# Antibody substitutions at an acidic surface of an EFR1 family ferrodoxin

The site on this EFR1 family ferrodoxin from Clostridium beijerinckii mixes glutamates, a few basic residues and nonpolar side chains across strands, loops and helix. An antibody Fv must accommodate these charges while replacing the hydrogen bonds that polar groups otherwise make with water. Nothing here is measured: all structures and binding effects are model predictions.

Target sequence: MIIEEDTILYFSGTGNSLQVANDIARELGNFNLCEITSLVAKEKIKIEGKTLGIVFPVIYNRLPLVVERITKKLEINKDTYVFAVATHGGTPAEVLNKLKKLLQNNNIMLNSGFLLHMPLNNIFAFRSISIEKQNKIFQKKNIK

Starting Fv: VH: EVQLVESGGGLVQPGGSLRLSCAASGFTLPYEAFHWVRQAPGKGLEWVASIRGYSGRTSYADSVKGRFTISADTSKNTAYLQMNSLRAEDTAVYYCARVGKFGIEYWGQGTLVTVSS VL: DIQMTQSPSSLSASVGDRVTITCRASQSVHYNLAWYQQKPGKAPKLLIYSATYLQSGVPSRFSGSRSGTDFTLTISSLQPEDFATYYCQQSFLSPRTFGQGTKVEIK

The predicted pose of the binder on its target:
Amino acid sequence: MIIEEDTILYFSGTGNSLQVANDIARELGNFNLCEITSLVAKEKIKIEGKTLGIVFPVIYNRLPLVVERITKKLEINKDTYVFAVATHGGTPAEVLNKLKKLLQNNNIMLNSGFLLHMPLNNIFAFRSISIEKQNKIFQKKNIK
Amino acid sequence: EVQLVESGGGLVQPGGSLRLSCAASGFTLPYEAFHWVRQAPGKGLEWVASIRGYSGRTSYADSVKGRFTISADTSKNTAYLQMNSLRAEDTAVYYCARVGKFGIEYWGQGTLVTVSS
Amino acid sequence: DIQMTQSPSSLSASVGDRVTITCRASQSVHYNLAWYQQKPGKAPKLLIYSATYLQSGVPSRFSGSRSGTDFTLTISSLQPEDFATYYCQQSFLSPRTFGQGTKVEIK
């Protein structure tokens, strides 16, 4: 499979990462958004854009398995800029280092990684928080 | 201001050749690719070819593979479409299009290619 | 190749009507879909990019949505300048296929 455009690969988990991927695509412009779960059955995925983003949630302080699997299947151009955004509600520091190592094992350099702290996603907490307030918090991204 | 101006259209016999040009001006915006899109009389839009400014990679619709060649001359800021072995079904208005920040934002006015005996 | 099927092929409507046009992809294109407007003798104009985002300078009566492989362009209150042909296009994979078009005509 060959994707010819600048691309954001995302895994949505709780939905926060899809919202972040959409926001990044809108701000930077001209990105294809590709759900990782639909791609992991492919043997190889070639991405020919200038920029590749990988956006995913931290789940139980771990890199999602589907994100780990996709790193082994990626093929990119030598000078492609690769960034990652991990959305989290706690202490996520090691997931970007793990992703960096997995990409390095496939001869891909992770050029930048960002941790984005999101509000806690709890059913009882959502009952007490208005939808408008939740949306405002999601738009205040912390990119490091 | 970004402008795209196509030229090189005209009447040609089947089996003949034509070369279309797309001159671009106003490069205040980054771009990913030049595209050619055609529209046969009374028909819909058909993507024909693209070339990437970044990698030089080209892509073609199956209907034109082996007959058409897209190219670019960055020193002249111009894209080209070399059309060989022309057929009646290639009769169309050919649009040059360029990717802006938000997808294909910039279109030329089109140039008519008529393939007829 | 990814086939893009538009529905309806044409429609008649009055100024002020709500108009809905659908486009179905033969396989997932994620959010990689654009909507274009074309008037006779003119080049296409980008309306919606990334399935749901309004291009700058396009009136807010236009909107786009996605449900799986089904995409919708909505005009909330049709204006005289909106009588045109509308095309969807997927940009996920080559060839970057267009839908067949939907002609919106005055009733």

Numbering is sequential along each chain, and antibody residues are marked VH or VL. Each design is compared with the baseline, the best sequence so far.

## Contacts with the N-terminal segment and neighbouring strand

Design 1 substitutes S to E at position 94 of VL, where the serine in CDR-L3 hydrogen-bonds to target E4. It is predicted to bind worse. Its pose is uncertain, but repulsion from target E4 and E5 is a plausible cause.

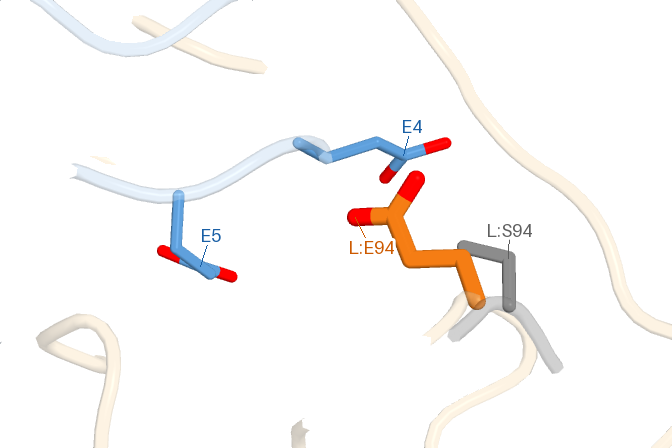
VL S94E overlaid on the earlier pose near target E4 and E5, with the old side chain gray, the new one orange and target residues blue. These views use one predicted model apiece and draw its polar contacts as dashes; only those that persist from model to model count as bonds in the text.

Design 2 changes R to S at position 52 of VH. This CDR-H2 arginine forms salt bridges with target E4 and E5 and hydrogen-bonds to the E4 backbone. The design scores level with the baseline, which is retained. No reliable pose explains why losing these contacts costs so little.

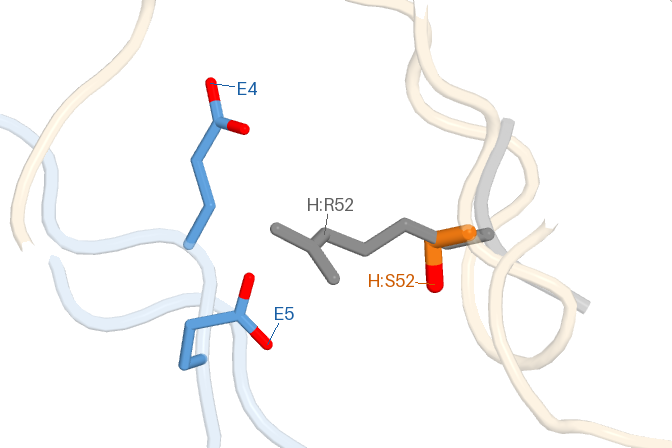
VH R52S overlaid on the earlier pose near target E4 and E5.

In CDR-L1, design 3 substitutes H to W at position 30 of VL. The histidine lies against target L33, C34 and E35 and hydrogen-bonds to the E35 backbone. A weaker binder is expected. The geometry is unresolved, though the larger indole may fit poorly beside the strand.

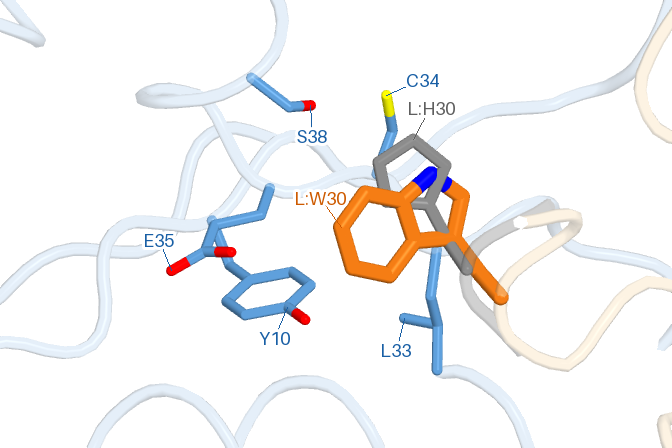
VL H30W with target Y10, L33, C34, E35 and S38.

Design 4 changes F to T at position 92 of VL, whose ring covers target M1, I3 and C34. It scores below the baseline and cannot be placed reliably. Threonine is probably too small and polar to cover this nonpolar patch.

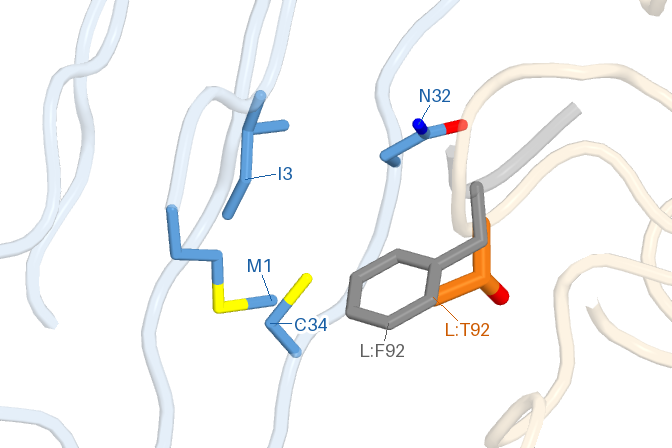
VL F92T with target M1, I3, N32 and C34.

Design 5 substitutes S to T at position 94 of VL, the hydrogen-bond partner of target E4. Predicted binding is about the same, and serine stays. Threonine keeps the bond, suggesting that a small hydroxyl side chain suits this position better than an acid.

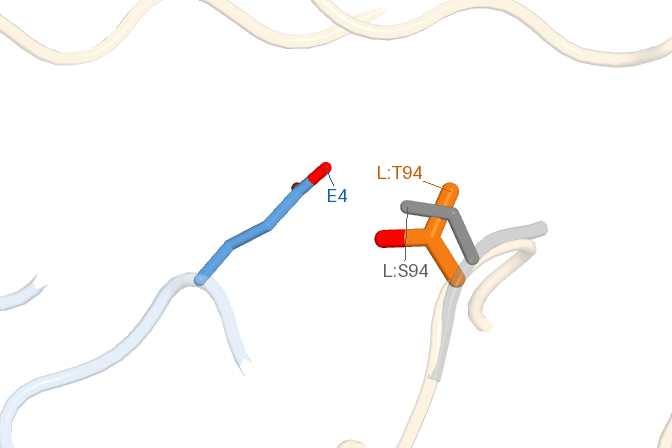
VL S94T with target E4.

## CDR-H3 and the loop around target N30

Design 6 changes K to T at position 101 of VH. The lysine hydrogen-bonds to the backbone of target E27, rests against G29 and pairs backbone to backbone with N30. The design is expected to be a weaker binder. Its pose is uncertain, but a short, branched side chain may fail to reach the E27 backbone or may disturb the pairing.

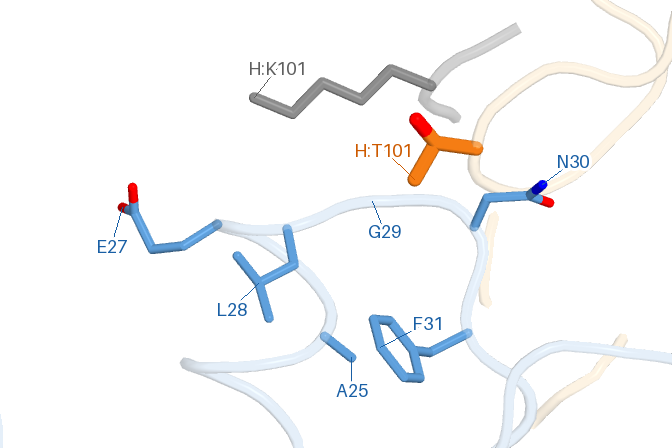
VH K101T overlaid on the earlier pose near target E27, G29 and N30.

Design 7 substitutes G to I at position 103 of VH, which only grazes target N30. It is predicted to bind worse, and no dependable structure emerges. Glycine may permit a close approach or a backbone conformation that isoleucine cannot.

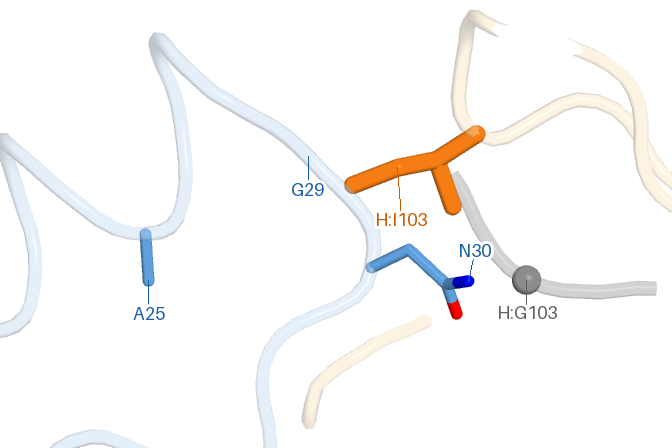
VH G103I overlaid on the earlier pose near target A25, G29 and N30.

Design 8 changes V to F at position 99 of VH, also in marginal contact with target N30. It scores below the baseline. The contacts offer no explanation and the placement is doubtful, although the ring could crowd the base of CDR-H3.

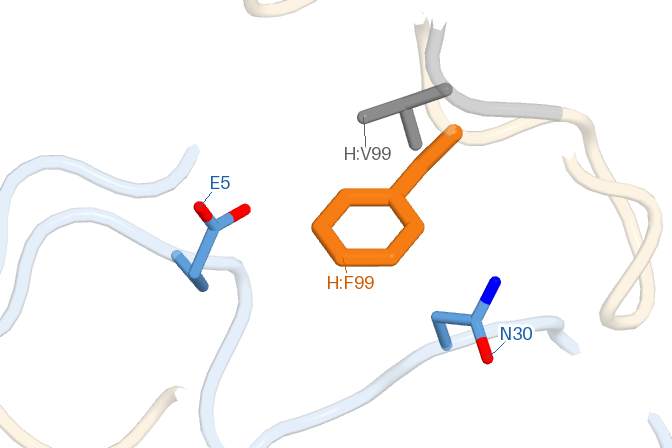
VH V99F with target E5 and N30.

## Light-chain contacts with the N-terminus and helix

Design 9 substitutes L to A at position 93 of VL, where leucine lies against target M1. Binding is predicted to be worse. The pose is unreliable, but a methyl group presumably buries less of the methionine.

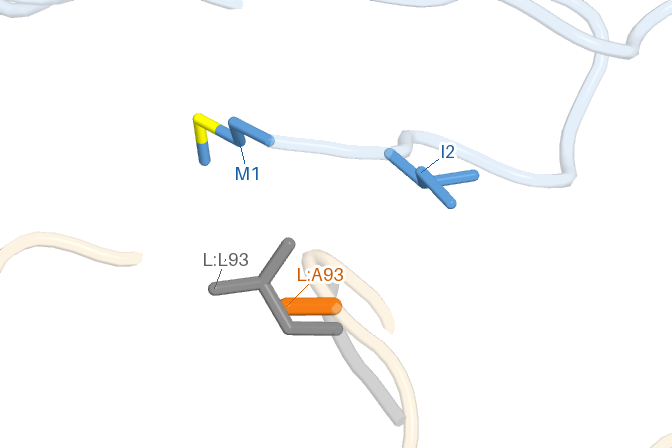
VL L93A with target M1 and I2.

Design 10 changes Y to D at position 53 of VL, a CDR-L2 residue that leans on target R26. It is expected to be a stronger binder and becomes the baseline. The aspartate forms a salt bridge with this helix arginine, and charge pairing probably offers more than the ring contact did.

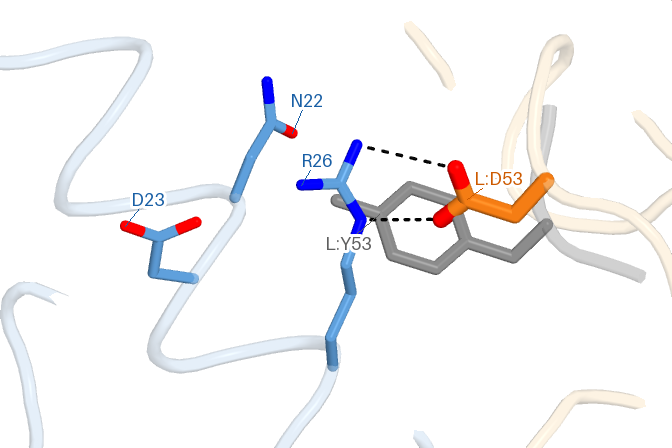
VL Y53D with target N22, D23 and R26.

## CDR-H2 and the charged loops

Design 11 substitutes Y to W at position 54 of VH, which in the new baseline rests on target G49 and K50. It scores about the same and is not carried forward. Tryptophan covers the same residues, so its extra area apparently adds little.

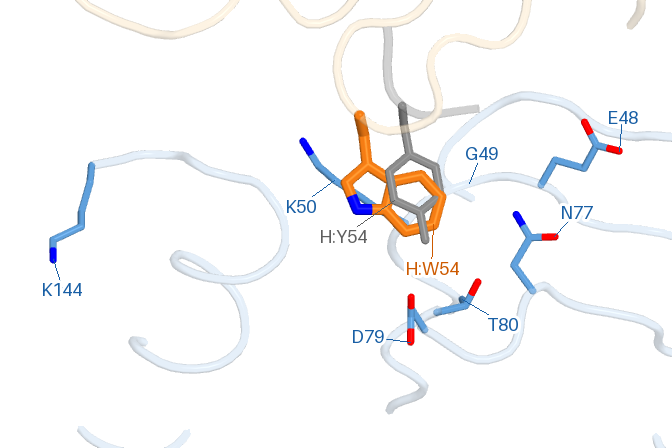
VH Y54W with target E48, G49, K50 and D79.

Design 12 changes R to Y at position 52 of VH, where arginine now contacts target E4 and forms a salt bridge with E5. It is predicted to bind far worse, with no trustworthy pose. Since serine was tolerated on the earlier baseline, lost charge alone is an unlikely explanation. A rigid ring may fit badly among these carboxylates.

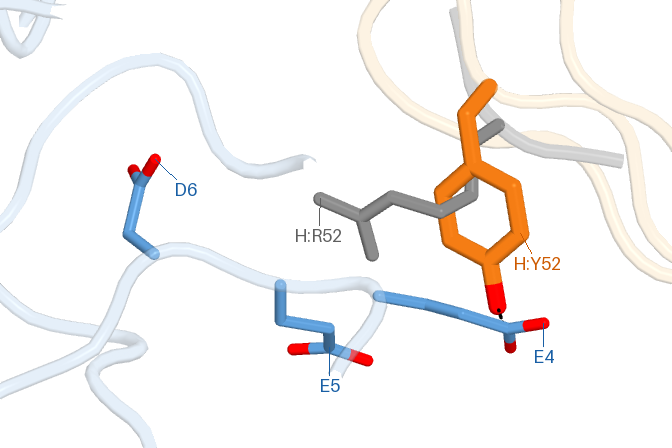
VH R52Y with target E4, E5 and D6.

## CDR-L1 and CDR-L3 along the strand

Design 13 substitutes H to D at position 30 of VL. Here the histidine contacts target C34 and E35 and hydrogen-bonds to S38 and the E35 backbone. The design scores far above the baseline and replaces it. Aspartate keeps the backbone bond, lies against target Y10 and L33, and gains a hydrogen bond to Y10. A compact acceptor seems to fit well enough to outweigh the nearby negative charge of E35.

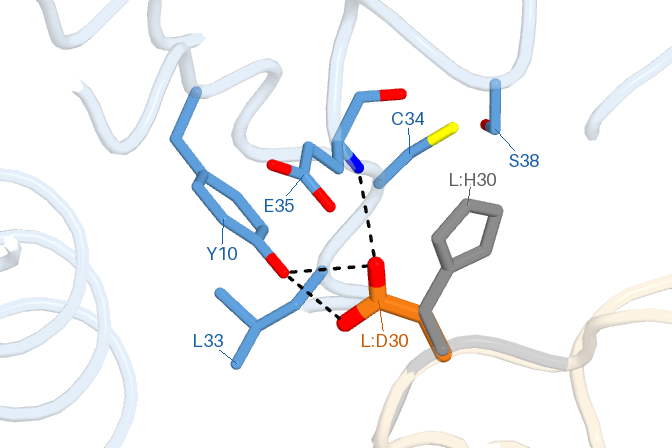
VL H30D with target Y10, L33, C34, E35 and S38.

Design 14 makes two VL substitutions, S to T at position 91 and R to Y at position 96. The serine backbone hydrogen-bonds to target N32, and the arginine forms a salt bridge with target E5. The design is predicted to bind better, and both substitutions enter the baseline.

VL Y96 lies against target E4 and hydrogen-bonds to it, while VL T91 only brushes target E5 and N32. VH R52 gains contact with target E5 and VH E32 with target N30, although VH K101 leaves target G29 and VH R57 nears the like charge of target K46. The gain may reflect a better overall fit, and neither substitution can be credited alone.

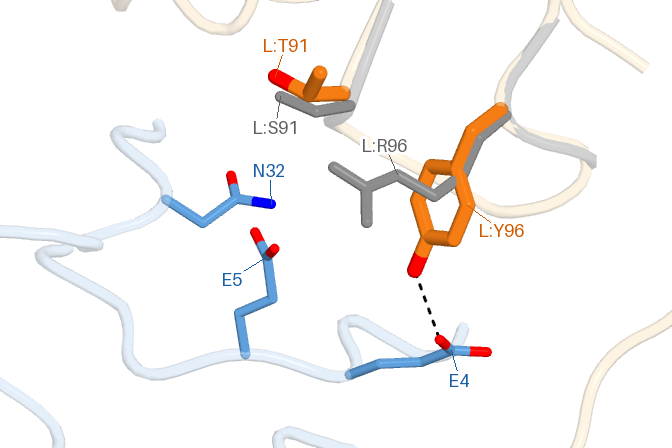
VL S91T and R96Y with target E4, E5 and N32.

## Heavy-chain aromatic contacts

Design 15 changes F to Y at position 102 of VH, a CDR-H3 ring lying against target R26 and G29. Predicted binding is essentially unchanged, so phenylalanine stays. Tyrosine keeps these contacts and adds a hydrogen bond to the R26 backbone, which may only repay the cost of desolvating the hydroxyl.

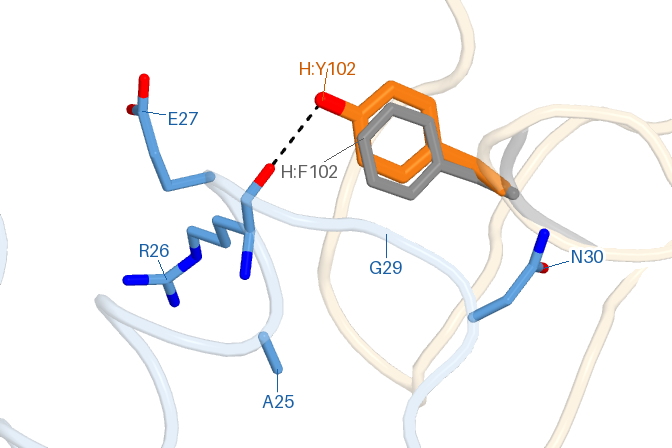
VH F102Y with target R26, G29 and N30.

Design 16 substitutes F to E at position 102 of VH, replacing the same ring beside target R26 and G29. It is expected to be a weaker binder. The glutamate makes no lasting target contact. VH E32 gains a salt bridge with target K50, but it and VH K101 each lose a hydrogen bond to target N30, and VL Y96 no longer rests on target E4. The ring probably helps seat the wider interface.

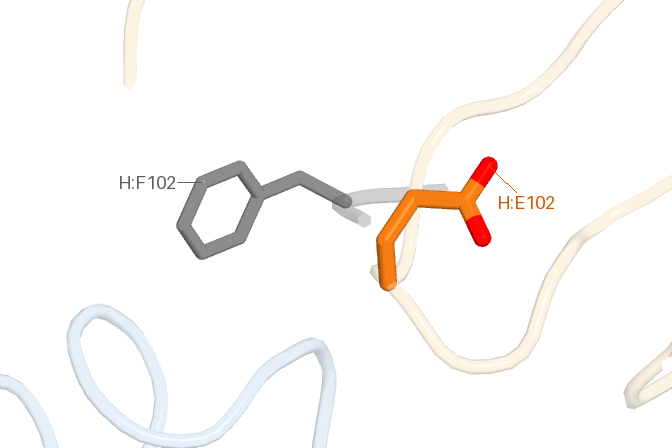
VH F102E, with the earlier binder overlaid on the new pose.

Design 17 changes Y to D at position 54 of VH, the ring over target G49 and K50. It scores below the baseline. Aspartate makes only slight contact with K50 and forms no salt bridge. VL T91 gains a backbone hydrogen bond to target N32, but VH R57, VL N32 and VL D53 lose contacts with target I2, N32 and R26, respectively. Aromatic coverage seems more useful here than opposite charge.

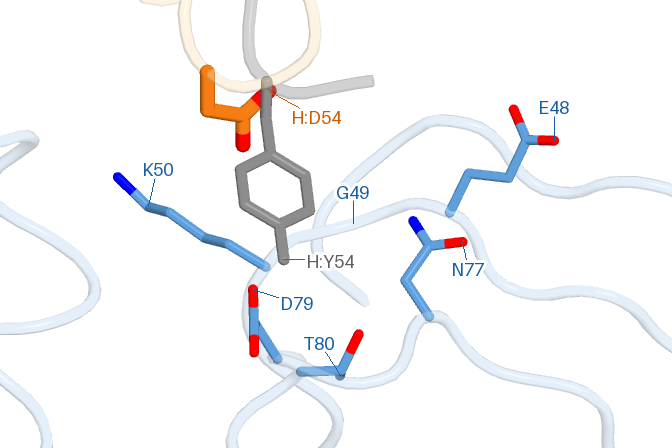
VH Y54D with target E48, G49, K50 and D79.

## What the predictions favor

Design 14 is the best overall. It carries VL H30D, Y53D, S91T and R96Y with an unchanged VH, has a confidently modelled interface, and is predicted to bind far better than the starting Fv.

Final Fv: VH: EVQLVESGGGLVQPGGSLRLSCAASGFTLPYEAFHWVRQAPGKGLEWVASIRGYSGRTSYADSVKGRFTISADTSKNTAYLQMNSLRAEDTAVYYCARVGKFGIEYWGQGTLVTVSS VL: DIQMTQSPSSLSASVGDRVTITCRASQSVDYNLAWYQQKPGKAPKLLIYSATDLQSGVPSRFSGSRSGTDFTLTISSLQPEDFATYYCQQTFLSPYTFGQGTKVEIK

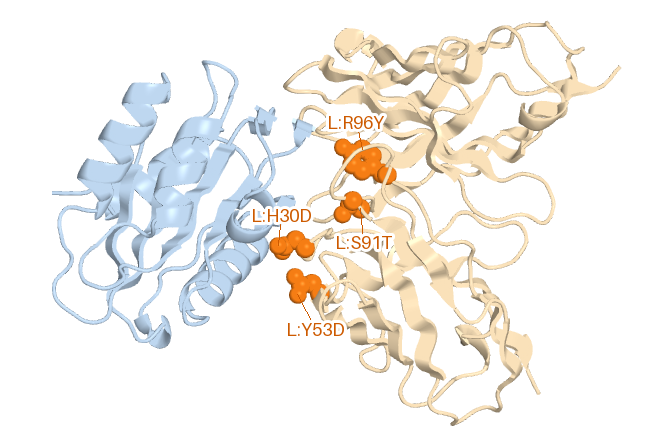
The final complex, with the target pale blue, the Fv pale orange and the substituted side chains as orange spheres.

The predictions favor aspartate where it has a specific partner: at VL 30, beside target Y10 and the E35 backbone, and at VL 53, opposite target R26. Target E4 suits hydroxyl donors, namely serine or threonine at VL 94 and tyrosine at VL 96, the latter tested only with VL T91. VH R52 pairs with target E4 and E5, although serine scores similarly in the starting context.

Nonpolar coverage comes from VL F92 and L93 over target M1 and I3, and from aromatic rings at VH 54 and 102. Near target N30, the models favor keeping VH V99, K101 and G103, with the last two making backbone hydrogen bonds to it.

The substitutions to avoid are acids at VL 94, VH 54 and VH 102, smaller side chains at VL 92, VL 93 and VH 101, large rings at VL 30, VH 52 and VH 99, and bulk at VH 103. A nearby lysine or arginine on the target is not, by itself, a reason to trade a ring for an acid.